Redesigning a minibinder against IAA acetyltransferase

The surface that this binder covers on IAA acetyltransferase from Hyphomicrobiales is mostly loop. It presents a leucine, two prolines and exposed backbone, with an aspartate and several arginines alongside. The binder is a helical miniprotein of 68 residues.

Target sequence: MNETDITIAVEDAKQADVAALMAEADAYLRTLYPAQGSFPVDVTALSAPGVVFLAGRRDGSLLGSVALRPIAAAHAEVKRLFVHEAARGCGLGRRLLGTLESEARARGVDRISLEVGIRQPQAIQLYRSVGYRDCGPFGTYRLDPLSLFMTKRFTP

Starting binder sequence: MNEIVDKYVRGLKLLLEDPDNDPKEVIRDSIKQMIEDGFTKEQLDLAYDRMKGNEYFEDFDKIFKELV

Co-folded model of the target and the binder:
Amino acid sequence: MNETDITIAVEDAKQADVAALMAEADAYLRTLYPAQGSFPVDVTALSAPGVVFLAGRRDGSLLGSVALRPIAAAHAEVKRLFVHEAARGCGLGRRLLGTLESEARARGVDRISLEVGIRQPQAIQLYRSVGYRDCGPFGTYRLDPLSLFMTKRFTP
Amino acid sequence: MNEIVDKYVRGLKLLLEDPDNDPKEVIRDSIKQMIEDGFTKEQLDLAYDRMKGNEYFEDFDKIFKELV
């Protein structure tokens, strides 16, 4: 997969192919955690006011996505970073995260935080590689032995 | 070792490292969460022991004795 042919843009999340990609993400997470685990927020929540949804596409095909959800003034959360199986290994996850950070800074966000499961070592490594560091639970999150919380601050 | 206790204690220590957080508030909430999540007396005592040496241990000790 030639990553230079992939375009990343802000989109409305209420699309059939986005719902299908989120279902693939949910199926992957079910393989990692107990069956009674919470499923991620549905596509409607990704279209809520203030949420920025980014889609990576090649020739119209959705290959990956990520959302930025406001938590407080100048603080936002990374949600639903996922790359289609066919596009893995080409750096799309890093590009989605980089574009999300640029969009966040343009909107006055100076801190981005995230929750990631302890059984997702590749995602954890990606976040660390772009400057995210461990933090405690933020927003409404509680202490959770299956989760890591990470944060990144930006200077103006 | 009790991995669950370790993760709760590490999370609390990380909350205490954030200067935007009120140390007494996060200590109280974390101990209450341990109790709500069903920590045994042995697990609570282990969490107490693992907080020894932390910068905020004086506050932790006081609040722990209030709640436990």
């Amino acid at each position: 997969m030639n990553e230079t042919d992939i375009t990343i843009a802000v989109e409305d999340a209420k699309q059939a192919d986005v719902a299908a990609l989120m279902a693939e993400a949910d199926a992957y997470l079910r393989t990692l955690y107990p069956a009674q685990g919470s499923f991620p927020v549905d596509v409607t929540a990704l279209s809520a006011p203030g949420v920025v949804f980014l889609a990576g596409r090649r020739d119209g095909s959705l290959l990956g996505s990520v959302a930025l959800r406001p938590i407080a003034a100048a603080h936002a959360e990374v949600k639903r970073l996922f790359v289609h199986e066919a596009a893995r290994g080409c750096g799309l996850g890093r590009r989605l995260l980089g574009t999300l950070e640029s969009e966040a800074r343009a909107r006055g966000v100076d801190r981005i935080s995230l929750e990631v499961g302890i059984r997702q070592p590749q995602a954890i490594q990606l976040y660390r590689s772009v400057g995210y560091r461990d933090c405690g639970p933020f927003g409404t999150y509680r202490l959770d032995p299956l989760s890591l919380f990470m944060t990144k601050r930006f200077t103006p | 070792m009790n991995e669950i206790v370790d993760k709760y204690v590490r999370g609390l220590k990380l909350l205490l490292e954030d200067p935007d957080n009120d140390p007494k508030e996060v200590i109280r909430d974390s101990i209450k969460q341990m109790i709500e999540d069903g920590f045994t007396k042995e697990q609570l005592d282990l969490a107490y022991d693992r907080m020894k040496g932390n910068e905020y241990f004086e506050d932790f000790d006081k609040i722990f004795k209030e709640l436990v």

In the binder's first helix, Lys7 rests on target Pro145, Tyr8 on target Leu143 and Pro145, Leu14 on target Asp134 and Cys135, and Leu15 on target Gly136 and Pro137. In the following loop, binder Asp18 forms salt bridges with Arg111 and Arg153 on the target's strands. From the second helix, binder Gln33 meets target Arg142 and Leu143, and binder Glu36 pairs with that same arginine.

Every structure and every effect on binding described here comes from computation, and none has been measured. Each step makes one substitution in the parent sequence, meaning the best design so far, and is judged against it.

Step 1. Problem: What does Leu15→Met do in the binder's first helix? Solution: Predicted binding is about the same, and Leu15 stays. Methionine keeps leucine's contacts with target Gly136 and Pro137 and also reaches target Leu143. Both side chains are nonpolar and appear to suit this loop, so the extra reach brings no clear advantage.

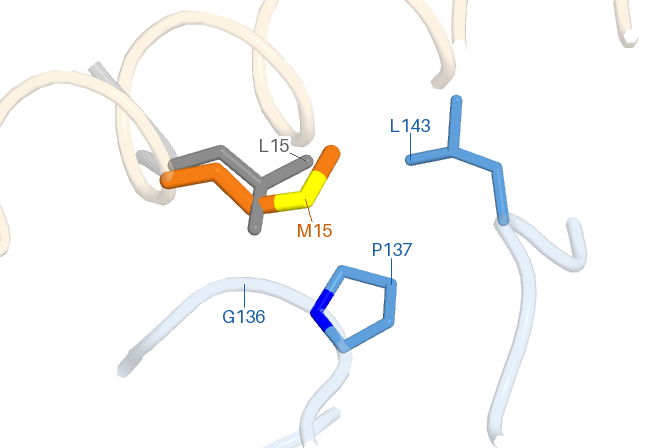
Leu15→Met beside target Gly136, Pro137 and Leu143, with the old side chain gray, the new one orange and the target's residues blue. The close-ups each come from a single predicted structure, whose polar contacts are dashed; a bond that most other predictions lack is treated as absent in the text.

Step 2. Problem: How does the binder respond to Gln33→Glu in its second helix? Solution: The substitution is predicted to weaken binding greatly and is dropped. Glutamine lies against target Arg142 and Leu143 and hydrogen bonds to the Leu143 backbone, whereas the variant cannot be placed reliably on the target. Glutamate has nearly the same shape but is charged and cannot donate a hydrogen bond, which suggests that the amide matters.

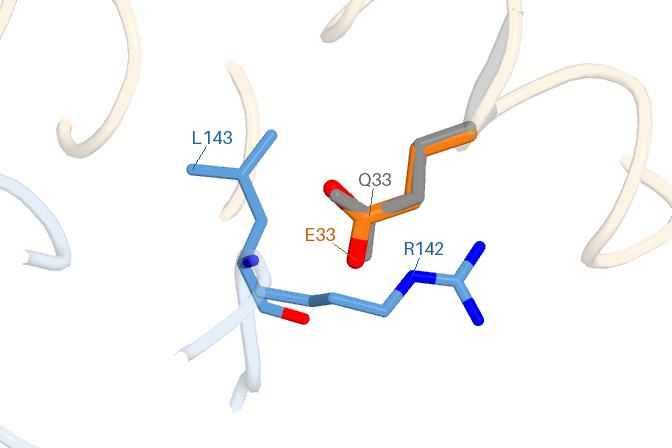
Gln33→Glu laid onto the parent's pose, with target Arg142 and Leu143.

Step 3. Problem: What about an aromatic ring at that position, Gln33→Tyr? Solution: This is a poorer predicted binder, so Gln33 remains. No dependable arrangement of the complex emerges, leaving tyrosine's contacts unknown. Its hydroxyl can donate a hydrogen bond, but at the end of a rigid ring it probably cannot meet the backbone of target Leu143 as glutamine does.

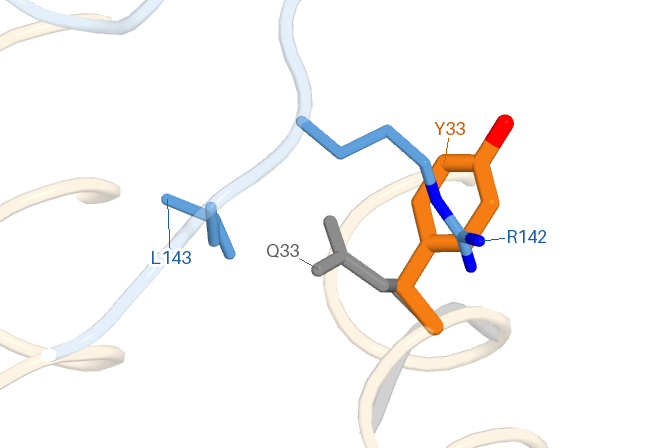
Gln33→Tyr superimposed on the parent's pose, near target Arg142 and Leu143.

Step 4. Problem: Does Asp49→Glu, in the binder's third helix, alter binding? Solution: The prediction is essentially unchanged, and the parent sequence stands. Neither residue is in steady contact with the target. The substitution keeps the negative charge and adds one methylene group away from the interface.

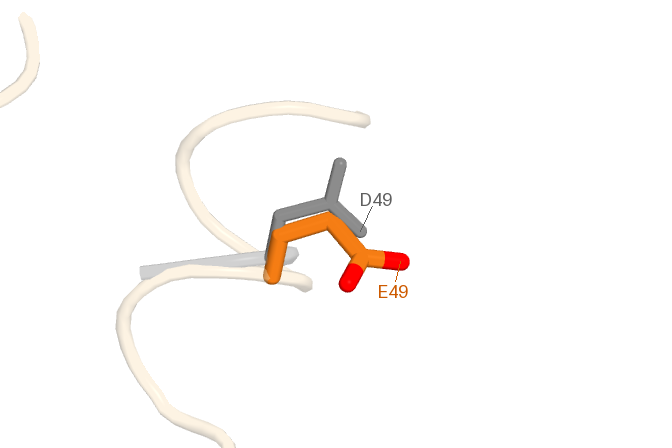
Asp49→Glu, with no target residue close enough to be drawn.

Step 5. Problem: What follows from Asp20→Leu, in the loop after the binder's first helix? Solution: A large predicted loss follows, and Asp20 is retained. The aspartate only grazes target Arg111 and Arg153, yet with leucine the binder's placement becomes uncertain. Opposite charges attract without close packing, so a carboxylate likely suits these arginines in a way that a hydrocarbon cannot. It may also help shape the binder's loop.

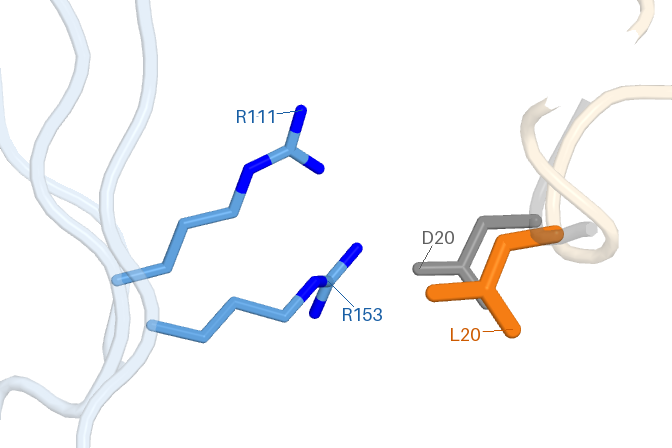
Asp20→Leu laid onto the parent's pose, with target Arg111 and Arg153.

Step 6. Problem: How does a short, branched side chain fare in the binder's second helix, with Gln33→Val? Solution: It gives a far poorer predicted binder and is discarded. The variant has no trustworthy bound structure, and valine's side chain cannot hydrogen bond to the backbone of target Leu143. Glutamate, tyrosine and valine all lack glutamine's amide, a plausible common reason for their losses.

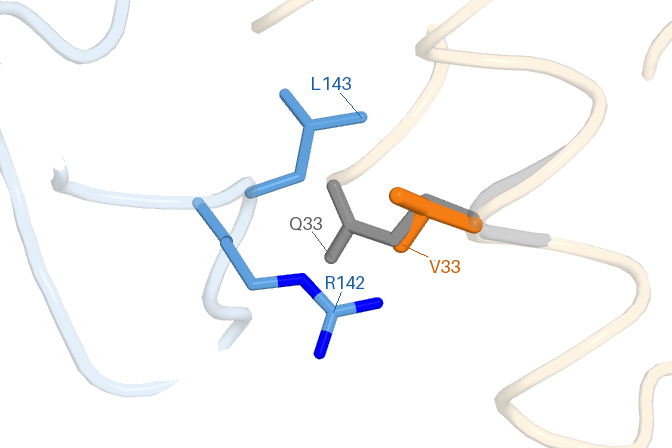
Gln33→Val overlaid on the parent's pose, beside target Arg142 and Leu143.

Step 7. Problem: What happens with Lys7→Arg in the binder's first helix? Solution: It is predicted to strengthen binding greatly, and Arg7 enters the parent sequence. Lysine simply rests on target Pro145. Arginine keeps that contact, hydrogen bonds to the proline's backbone and reaches target Ile118, while binder Ile4 also settles against Pro145. The flat guanidinium group offers more surface and more hydrogen bond donors at the same charge, but this comparison cannot tell us which new contact, if any, accounts for the gain.

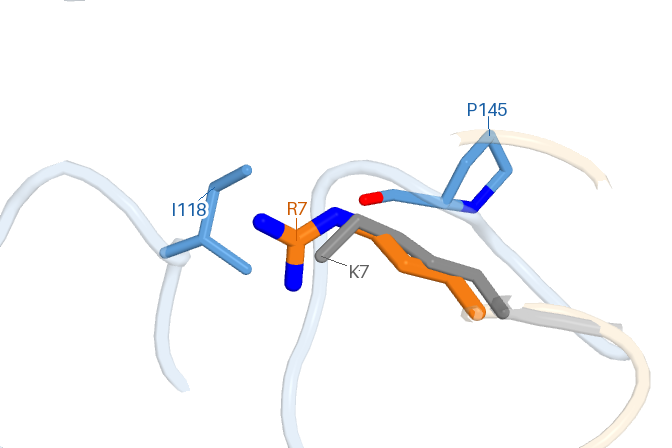
Lys7→Arg with target Ile118 and Pro145.

Step 8. Problem: What does a charge reversal, Glu25→Lys, do in the binder's second helix? Solution: It yields a predicted gain, and Lys25 is carried forward with Arg7. Neither glutamate nor lysine touches the target consistently, so contacts do not explain the result. A changed charge balance within the acidic binder is one possibility.

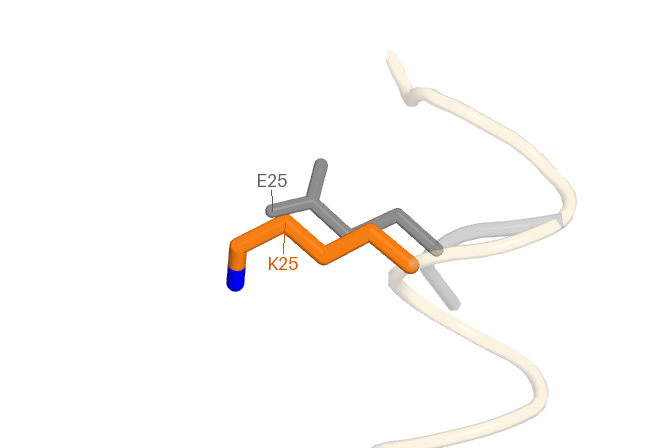
Glu25→Lys, with no target residue near enough to show.

Step 9. Problem: Further along that helix, what is the effect of Ser30→Val? Solution: Binding is predicted to weaken sharply, and the binder keeps Ser30. Serine only brushes target Leu143, while valine packs against it, so a new nonpolar contact is no guarantee of improvement. The branched side chain may crowd the leucine that binder Tyr8 and Gln33 also engage, or it may sit less comfortably in the helix.

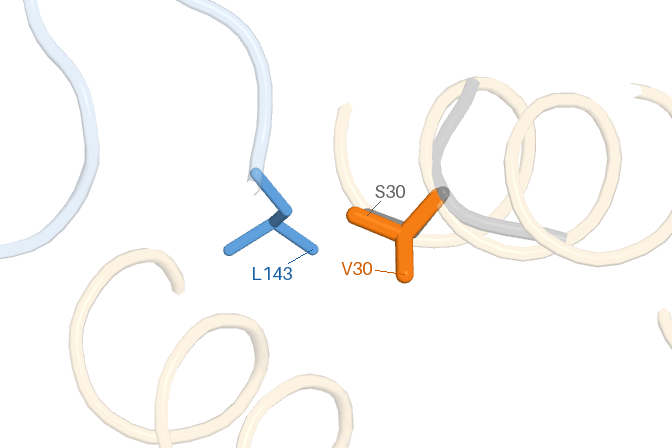
Ser30→Val next to target Leu143.

Step 10. Problem: With Arg7 and Lys25 now in the binder, what does Asp49→Glu do? Solution: It again makes no appreciable difference to predicted binding and is not adopted. This third-helix position has no lasting contact with the target, whichever acid occupies it.

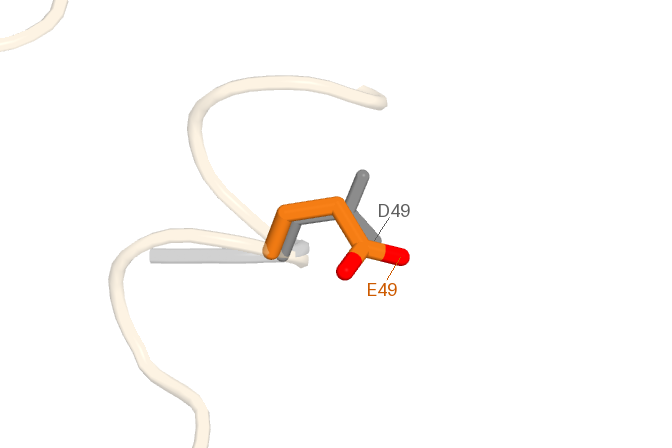
Asp49→Glu, with no target residue within drawing distance.

Step 11. Problem: What if the binder's first helix takes Arg7→Phe? Solution: The predicted loss is large, and Arg7 stays. Phenylalanine lies against target Asp144 and Pro145 without arginine's backbone hydrogen bond, and binder Tyr8 loses its contact with Pro145. New salt bridges, from binder Asp20 to target Arg111 and binder Asp37 to target Arg142, do not compensate. These scattered changes suggest that the rigid ring shifts how the binder sits.

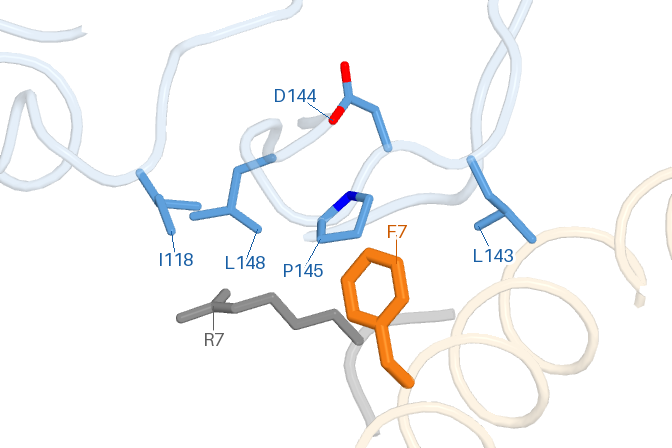
Arg7→Phe among target Ile118, Leu143, Asp144, Pro145 and Leu148.

Step 12. Problem: And what if that side chain becomes a methyl group, Arg7→Ala? Solution: Predicted binding holds about level, and the parent sequence keeps arginine. Alanine still touches target Pro145 but gives up the hydrogen bond to its backbone. That bond therefore seems dispensable, and cannot alone explain either arginine's advantage over lysine or the loss with phenylalanine.

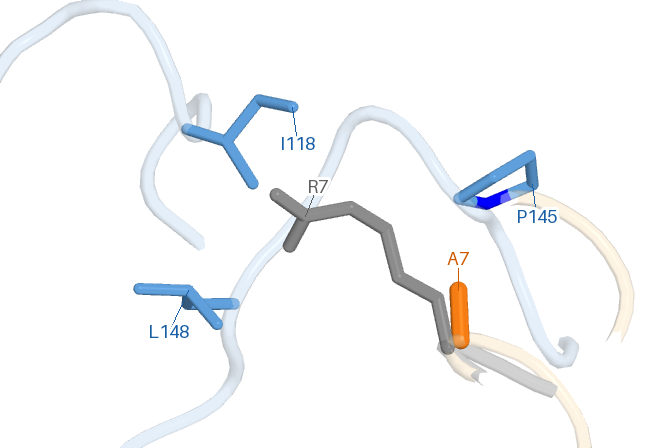
Arg7→Ala with target Ile118, Pro145 and Leu148.

Step 13. Problem: How does Leu12→Met fare in the binder's first helix? Solution: It is neither a better nor a poorer predicted binder, so Leu12 remains. Both residues make only glancing contact with target Leu143, and one nonpolar side chain apparently stands in for another of similar size.

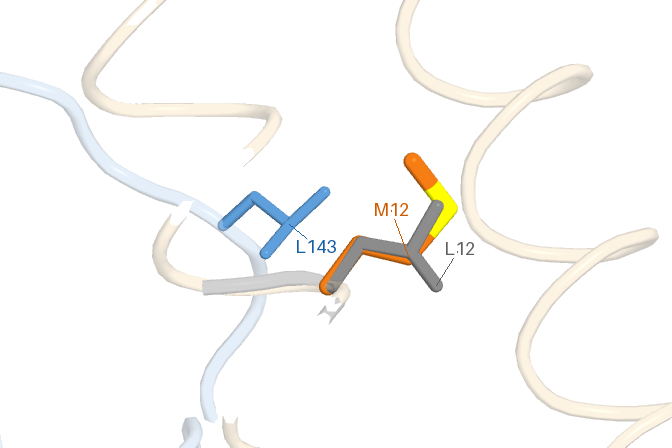
Leu12→Met near target Leu143.

Step 14. Problem: What does the charge reversal Arg7→Glu do in the same helix? Solution: It is predicted to weaken binding and is set aside. Glutamate stays against target Pro145 but loses the backbone hydrogen bond, and binder Arg10 loses contact with target Asp134. Since alanine manages without that bond, the negative charge is the likelier cause, perhaps through repulsion from backbone oxygens or nearby target Asp144.

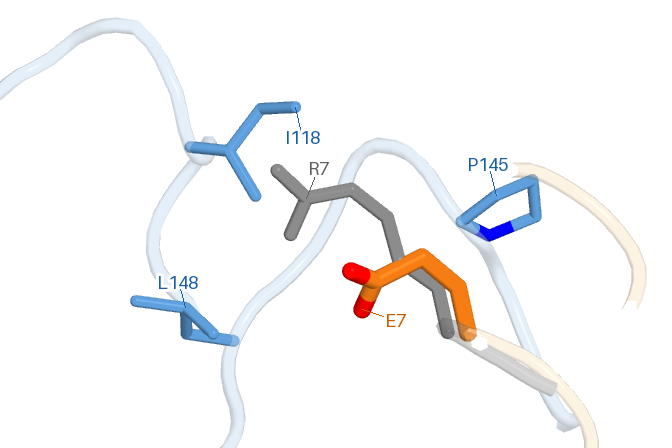
Arg7→Glu beside target Ile118, Pro145 and Leu148.

Step 15. Problem: What comes of Met34→Phe in the binder's second helix? Solution: The variant is a better predicted binder, and Phe34 joins Arg7 and Lys25 in the parent sequence. Methionine has no steady contact with the target, whereas phenylalanine just reaches target Leu143. So light a touch hardly explains the gain. The ring may also fill space between the binder's helices and steady the binding face.

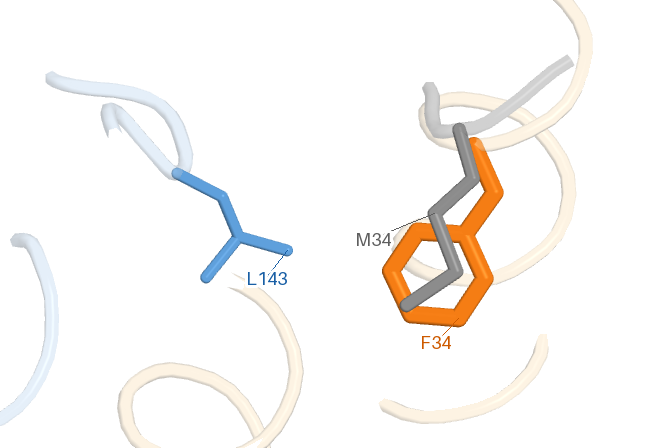
Met34→Phe with target Leu143.

Step 16. Problem: In this parent sequence, what does Leu12→Val do in the first helix? Solution: Predicted binding scarcely moves, and valine is not kept. Although smaller, it packs against target Leu143, which the binder's leucine only skims. Together with the methionine result, this suggests that the position accepts several nonpolar shapes.

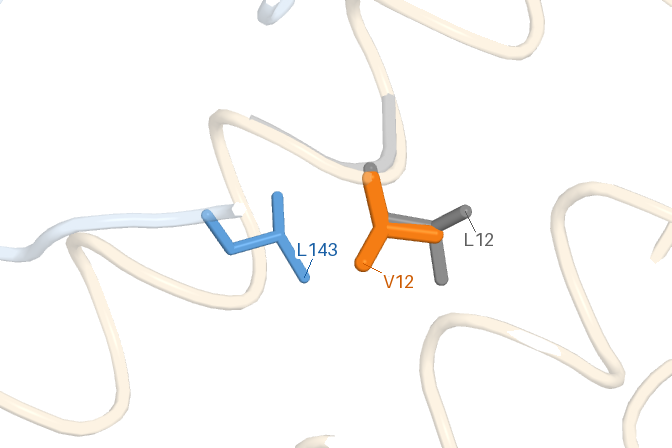
Leu12→Val beside target Leu143.

Step 17. Problem: How does a polar ring behave in the binder's first helix, with Leu15→His? Solution: The predicted effect is neutral, and Leu15 stays. Leucine covers target Gly136 and Pro137. Histidine gives up the glycine contact, remains against the proline and hydrogen bonds to its backbone. The polar bond may roughly repay the lost packing.

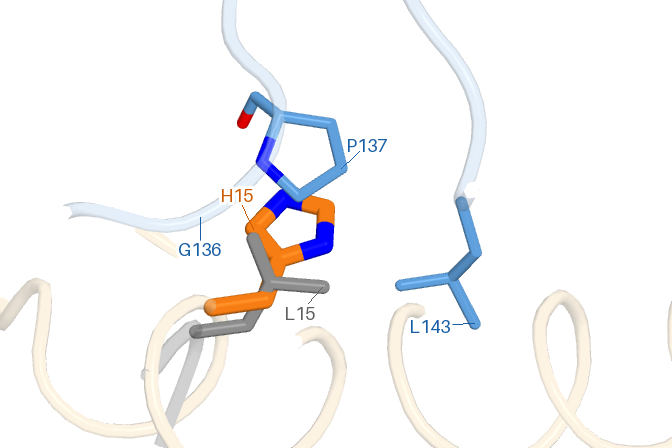
Leu15→His with target Gly136, Pro137 and Leu143.

Step 18. Problem: What results from lengthening an acid in the binder's second helix, Asp37→Glu? Solution: There is no clear predicted gain or loss, so Asp37 remains. Aspartate lightly touches target Arg142, while glutamate finds no steady partner, and binder Phe34 now packs against target Leu143. These changes may offset each other, or each may matter little.

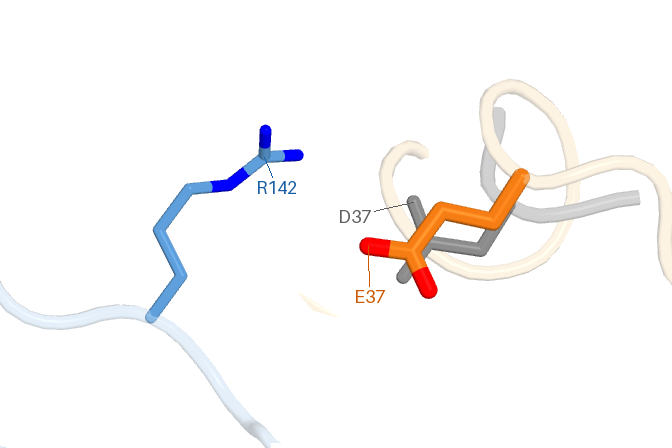
Asp37→Glu near target Arg142.

Step 19. Problem: What happens with Arg10→Lys in the binder's first helix? Solution: Binding is predicted to stay much the same, and Arg10 is retained. Both side chains form a salt bridge with target Asp134, so either positive group appears to serve.

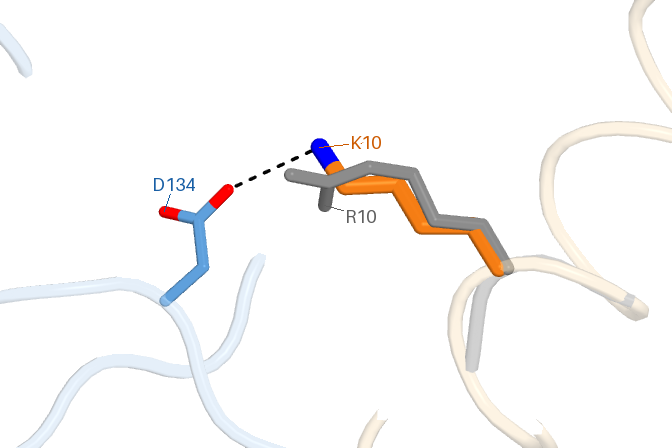
Arg10→Lys with target Asp134.

The best design overall carries Lys7→Arg, Glu25→Lys and Met34→Phe. It is a far better predicted binder than the starting design, and its interface is modelled with confidence.

Final binder sequence: MNEIVDRYVRGLKLLLEDPDNDPKKVIRDSIKQFIEDGFTKEQLDLAYDRMKGNEYFEDFDKIFKELV

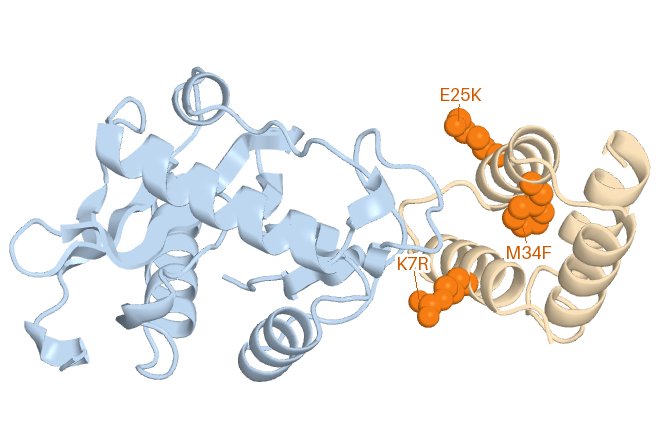
The whole final complex, with the target pale blue, the binder pale orange and the side chains that differ from the start as orange spheres.

What, then, does this target want from a binder? The predictions favor a nonpolar face laid along its loops: binder Ile4, Arg7 and Tyr8 around target Pro145, Tyr8 also on target Leu143, Leu14 on target Asp134 and Cys135, and Leu15 on target Gly136 and Pro137. Ile4, Tyr8 and Leu14 are never varied, so their roles rest on modelled contacts alone. At binder position 33, glutamine is favored over every alternative tried, probably because its amide meets the backbone of target Leu143.

Around this face, the predictions favor complementary charges. Binder Asp18, Asp20 and Glu36 pair with target Arg111, Arg153 and Arg142, respectively, although only Asp20 is tested by substitution. Arginine or lysine at binder position 10 pairs with target Asp134. At binder position 7, arginine and alanine do about equally well, and in the final model arginine retains only its packing against target Pro145. Binder Lys25 and Phe34 are favored despite little or no direct contact, while positions 12, 15, 37 and 49 tolerate the replacements tried.

The predictions argue against lysine, phenylalanine or glutamate at binder position 7, leucine in place of the acid at 20, valine in place of the small serine at 30, and glutamate, tyrosine or valine in place of the amide at 33.